The target was an acyl carrier protein from Enterobacterales, or possibly one domain of it, with this sequence: MAIDENEILAYITENYSDRKKPASKDWTFREHFYFVPEELEEMLLDLFTRYHIKYDNFNIDDYFMPEFAWWQFKLRKEWRDRKFKPLTVDMIIESARAGRWLYD

The binder was a nanobody (VHH), which started as: QVQLQESGGGLVQAGGSLRLSCTTSGFTFSFGVLSWFRQAPGEEREFVGAIRPFSGSTDYADSVKGRFTISRDNAKNTFYLQMNSLKTEDTAVYYCAKARGRKLVRSAEDYDYWGQGTQVTVSS

With residues numbered sequentially along each chain, not by an antibody scheme, the site on the target included a helical stretch from Pro37 to Phe48 and a series of loops and helical segments from Tyr55 to Leu75. It mixed hydrophobic and aromatic side chains, such as Leu44, Leu45, Phe58 and Ile60, with the acidic Glu38, Glu41, Glu42, Asp61 and Glu67.

Nothing was measured in the lab: all structures and effects were computed predictions. Each mutant was made from, and compared with, the best design so far, called the template.

The first mutant carried Phe31Trp in CDR1, where the phenylalanine had rested against the target's Glu41, Leu45, Phe48, Tyr55 and Phe58. Predicted binding was far weaker. The mutant could not be placed reliably on the target, perhaps because the larger indole ring did not fit among those residues.

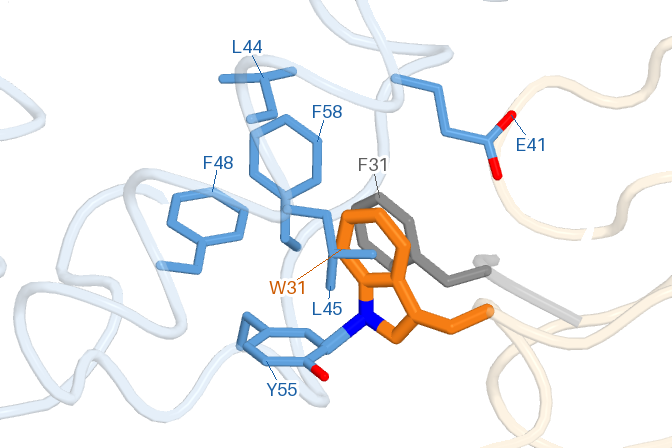
Phe31Trp is shown with target Leu45, Phe48 and Tyr55, with the old side chain gray, the new one orange and target residues blue. Each close-up shows one of several predicted models, with close polar atoms joined by dashes; some don't hold up in repeat predictions, and the text doesn't count them.

Ser30Lys in CDR1 was tried together with Gly101Thr in CDR3. The serine had only grazed target Glu41 and Phe58, and the glycine had made no consistent contact. The pair greatly weakened predicted binding and left no trustworthy complex. Either the long, charged lysine or the loss of glycine's backbone freedom could have been responsible.

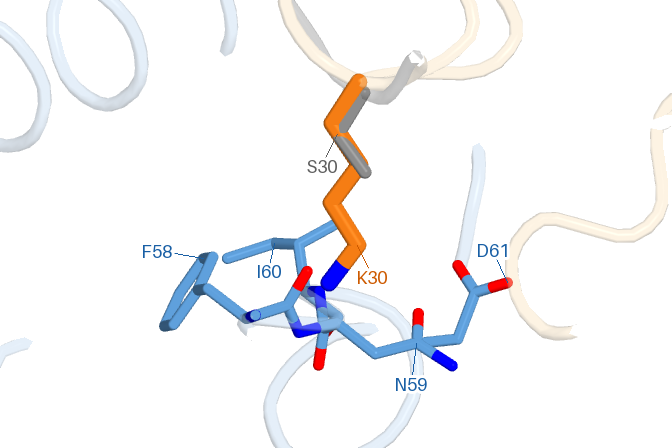
Ser30Lys is shown near target Phe58, Ile60 and Asp61, with the mutant laid onto the template's pose.

Phe31Met replaced the ring lying against target Leu45, Phe48 and their neighbours with a flexible, nonpolar chain. Binding was predicted to be much weaker, and the binding geometry was uncertain. Hydrophobicity alone seemed insufficient here, suggesting that the shape of the phenyl ring mattered.

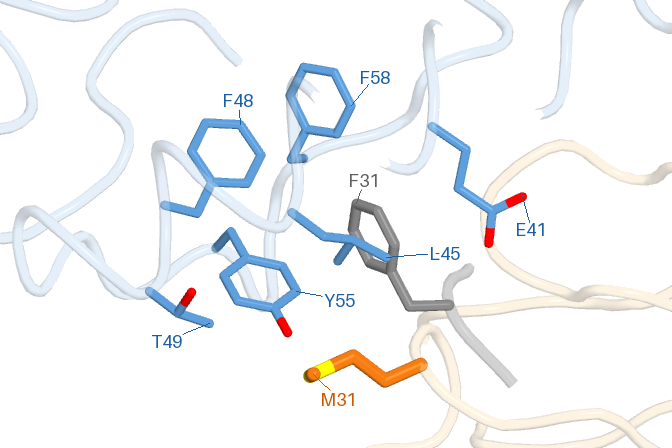
Phe31Met is shown among target Leu45, Phe48, Tyr55 and Phe58.

In CDR2, Ser55Leu was combined with Ser57Lys. Both serines had hydrogen-bonded to target Glu67, Ser55 backbone to backbone while also resting against it. Predicted binding was stronger, and this mutant became the template. Leu55 kept those contacts and added target Pro37 and Ile60, while Lys57 lay against Glu67 and formed a salt bridge with Glu38. Elsewhere, binder Asn74 lost its hydrogen bond to target Asp61. The added nonpolar contact and charge pairing probably outweighed the lost bonds, although the share of each substitution was unknown.

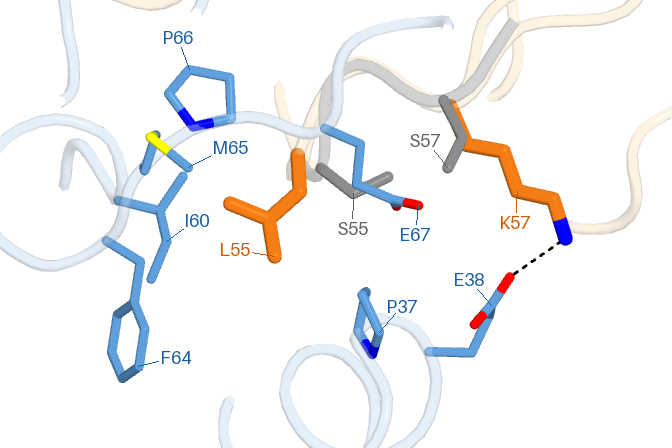
Ser55Leu and Ser57Lys are shown with target Pro37, Glu38, Ile60 and Glu67.

Ser30Leu altered a CDR1 residue that, in this template, merely brushed target Glu41. It strengthened predicted binding and was carried forward. The leucine settled against target Phe58, although binder Arg102 lost contact with target Leu45. A small polar residue that did little had probably given way to one able to cover part of an aromatic surface.

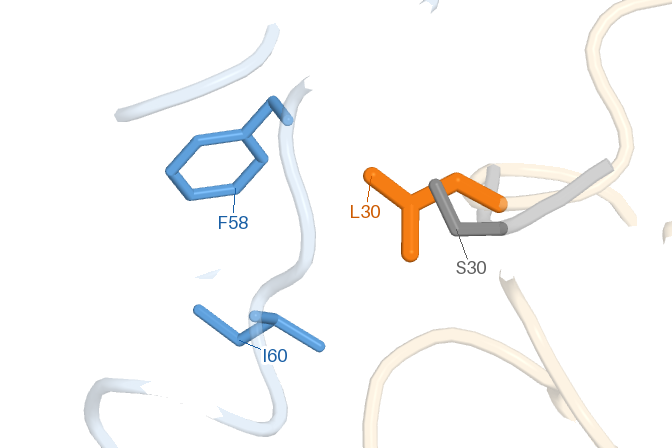
Ser30Leu is shown beside target Phe58 and Ile60.

The next mutant joined Phe31Tyr with Arg52Tyr in CDR2. Phe31 had touched target Glu41, Leu45, Phe48 and Tyr55, and Arg52 had formed a salt bridge with Glu41. The result was far weaker predicted binding, with no dependable placement. Tyrosine at 52 could not supply the positive charge, and a hydroxyl at 31 may have suited its largely nonpolar surroundings poorly, but this pair did not separate the two effects.

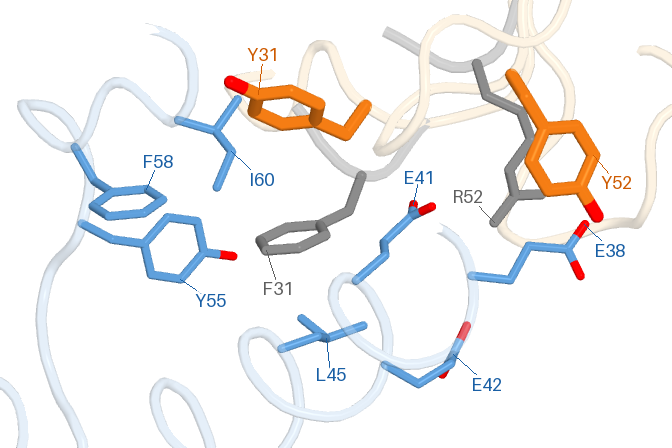
Phe31Tyr and Arg52Tyr are shown near target Glu41, Leu45 and Tyr55, with the mutant overlaid on the template's pose.

Phe54Val and Leu55Tyr changed adjacent CDR2 residues. Phe54 had nestled against target Leu40, Glu41, Leu44 and Ile60, and Leu55 against Pro37, Ile60 and Glu67. Predicted binding became much weaker, and the complex was too uncertain for its contacts to be read. Valine may have been too short to replace the ring, or tyrosine too bulky for the leucine's place.

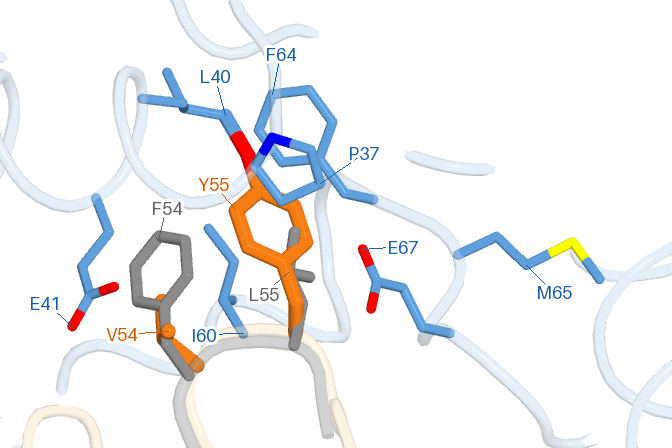
Phe54Val and Leu55Tyr are shown with target Pro37, Leu40, Ile60 and Glu67.

Phe54Val was then paired with Leu55Asp, replacing the same two residues that shared target Ile60. This mutant was predicted to bind far more weakly and had no well-defined pose. Aspartate would have brought a negative charge to a nonpolar patch flanked by target glutamates. However, both this mutant and the previous one contained Val54, which alone might have explained both results.

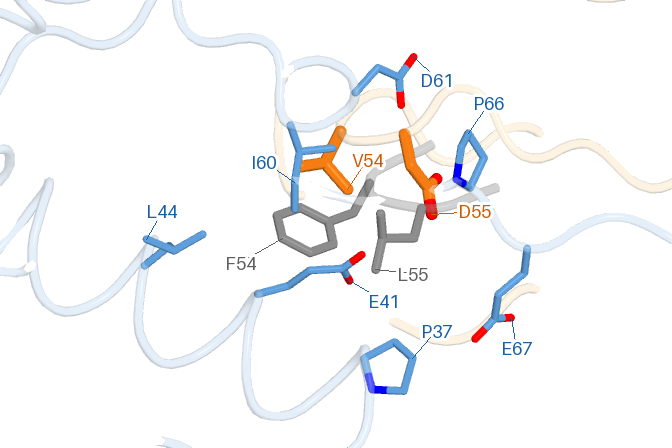
Phe54Val and Leu55Asp are shown with target Pro37, Glu41, Ile60 and Glu67.

Leu30Arg and Leu55Val replaced the leucine on target Phe58 and the leucine on target Pro37, Ile60 and Glu67, respectively. Predicted binding weakened sharply, and no reliable arrangement emerged. A charged group at 30 and a shorter, branched chain at 55 could each have given up hydrophobic contact.

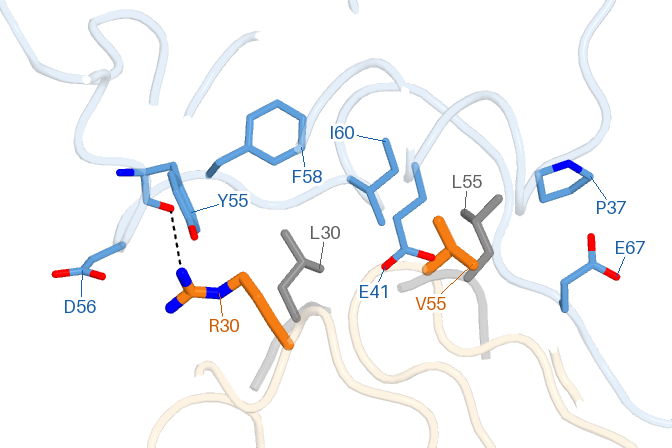
Leu30Arg and Leu55Val are shown with target Pro37, Phe58 and Ile60.

Thr28Asn in CDR1 came together with Arg52Lys. Thr28 had leaned on and hydrogen-bonded to target Tyr55, while Arg52 had paired with target Glu41. Stronger predicted binding followed, and both substitutions entered the template. Asn28 and Lys52 made the same kinds of contact with the same partners, so the contacts did not explain the gain, and neither could be credited alone. Both substitutions were conservative, preserving a polar group at 28 and a positive charge at 52.

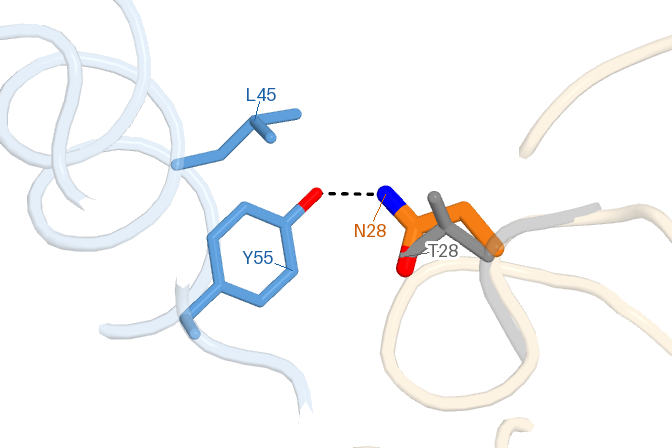
Thr28Asn is shown with target Leu45 and Tyr55.

Phe31Tyr was next tried alone, adding a hydroxyl to the ring that contacted target Glu41, Leu45, Phe48 and Tyr55. Predicted binding was far weaker, with no convincing docked structure. This substitution was therefore damaging even with a positive residue at 52. The hydroxyl may have crowded the site or been buried without a hydrogen-bond partner.

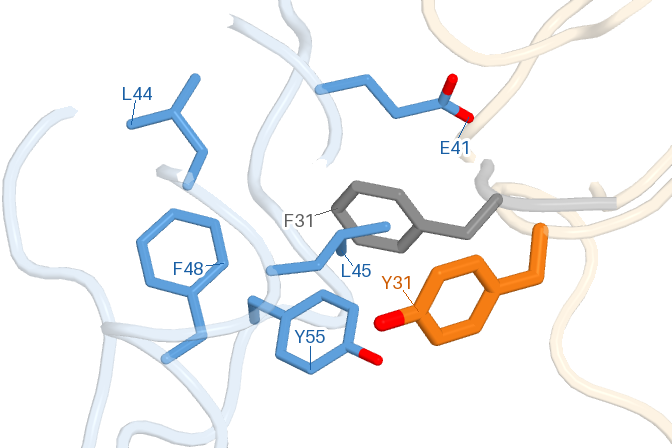
Phe31Tyr is shown among target Glu41, Leu45, Phe48 and Tyr55.

Asn28Phe put an aromatic ring in place of the amide that touched and hydrogen-bonded to target Tyr55. Binding was predicted to be weaker. Phe28 still lay against the tyrosine, but the hydrogen bond was gone, suggesting that nonpolar contact did not make up for the polar interaction.

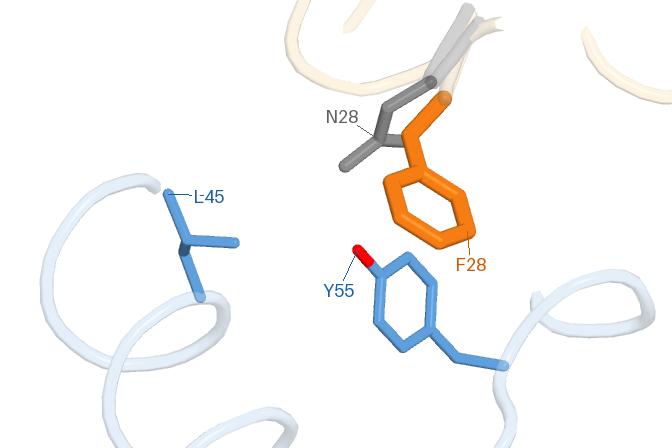
Asn28Phe is shown beside target Leu45 and Tyr55.

Another mutant combined Asn28His, at the hydrogen bond to target Tyr55, with Phe54Tyr, at the ring touching target Leu40, Glu41, Leu44 and Ile60. Together they made predicted binding much weaker. His28 retained both the packing and the hydrogen bond. Tyr54 gained a hydrogen bond to the backbone of Glu41 and kept its other contacts except Leu40. That shift hinted that the hydroxyl had unseated the ring, although a cost from histidine could not be excluded.

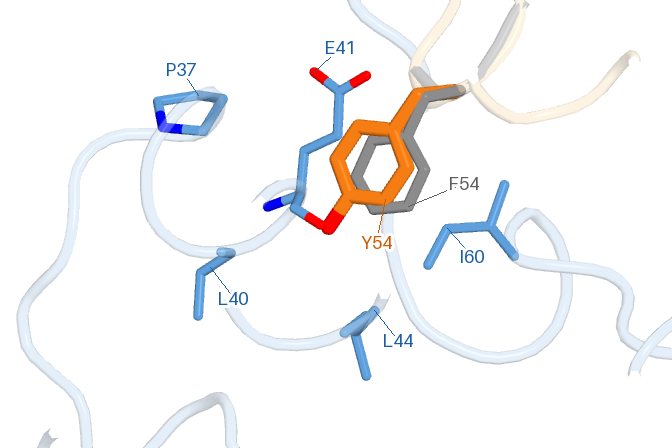
Phe54Tyr is shown with target Leu40, Glu41, Leu44 and Ile60.

Leu55Lys changed the residue that covered target Pro37 and Ile60 and shared a backbone hydrogen bond with Glu67. Predicted binding was weaker than for the template. Lysine kept Pro37 and the backbone bond, rested on Glu67 and hydrogen-bonded to the backbone of target Met65, but it lost Ile60. Nonpolar contact there was probably worth more than the new polar bond.

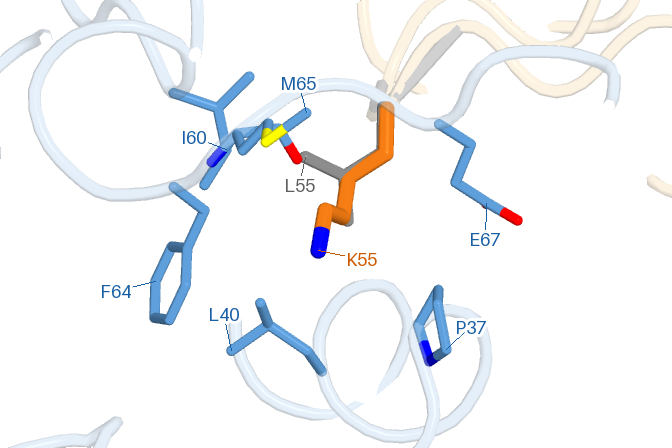
Leu55Lys is shown with target Pro37, Ile60, Met65 and Glu67.

Phe54Ser exchanged the ring against target Leu40, Glu41, Leu44 and Ile60 for a small polar side chain. Far weaker binding was predicted. Serine touched only Glu41, to which it hydrogen-bonded, and binder Leu55 also came to lie against that glutamate. Neither interaction appeared to compensate for the lost hydrophobic packing.

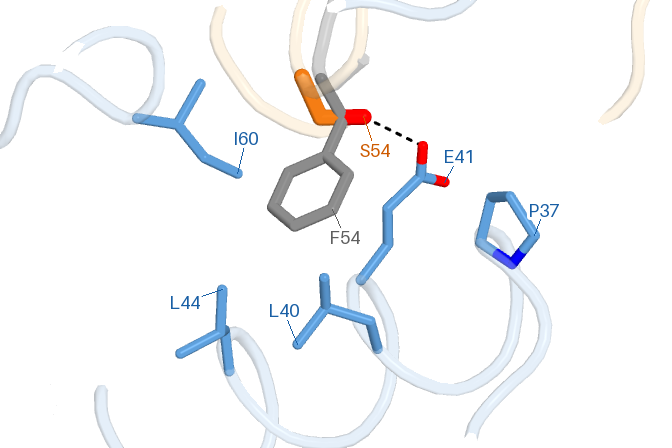
Phe54Ser is shown among target Leu40, Glu41, Leu44 and Ile60.

Phe54His offered the same target patch a smaller, more polar ring. Predicted binding was weaker, though the loss was less severe than with serine. Histidine kept target Leu40, Glu41 and Ile60 but no longer reached Leu44, so it probably filled the phenylalanine's space only in part.

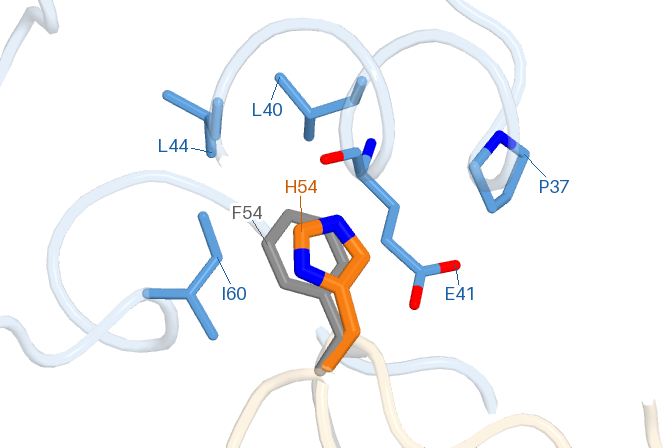
Phe54His is shown with target Leu40, Glu41, Leu44 and Ile60.

The best design overall carried Thr28Asn, Ser30Leu, Arg52Lys, Ser55Leu and Ser57Lys. Its interface was modelled with confidence, and its predicted binding was far stronger than at the start. Its sequence was: QVQLQESGGGLVQAGGSLRLSCTTSGFNFLFGVLSWFRQAPGEEREFVGAIKPFLGKTDYADSVKGRFTISRDNAKNTFYLQMNSLKTEDTAVYYCAKARGRKLVRSAEDYDYWGQGTQVTVSS

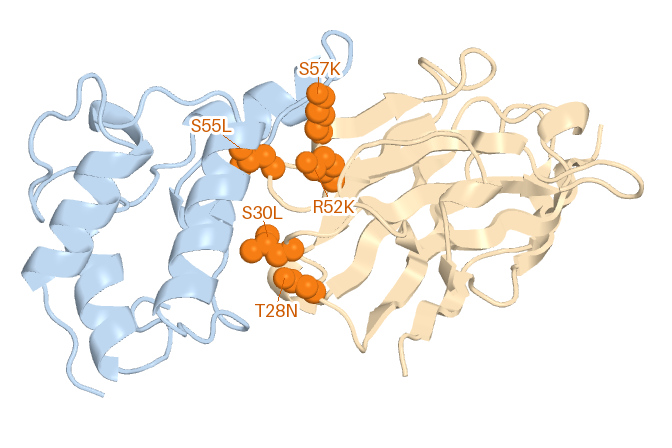
The whole final complex is shown with the target pale blue, the binder pale orange and the side chains that differ from the start as orange spheres.

Against this target, the predictions favored a hydrophobic centre built on two binder phenylalanines: Phe31 against target Leu45, Phe48 and Tyr55, and Phe54 against target Leu40, Leu44 and Ile60. Leucines extended it, with binder Leu30 on target Phe58 and binder Leu55 on target Pro37 and Ile60. Around this centre, the favored design had a hydrogen-bonding side chain at 28 for target Tyr55 and positive charges facing the target's acids: Lys52 at Glu41, Lys57 at Glu38, Arg102 at Glu41 and Glu42, and framework Arg72 at Asp61. The binder's Tyr60 and Lys65 also rested on target Trp71, although these two residues and the two arginines were never varied.

The predictions disfavored every replacement tried for binder Phe31, small or polar side chains at 54, lysine at 55 and phenylalanine at 28. Even on this acidic site, they favored keeping well-fitted nonpolar contacts over trading them for an extra charge or hydrogen bond.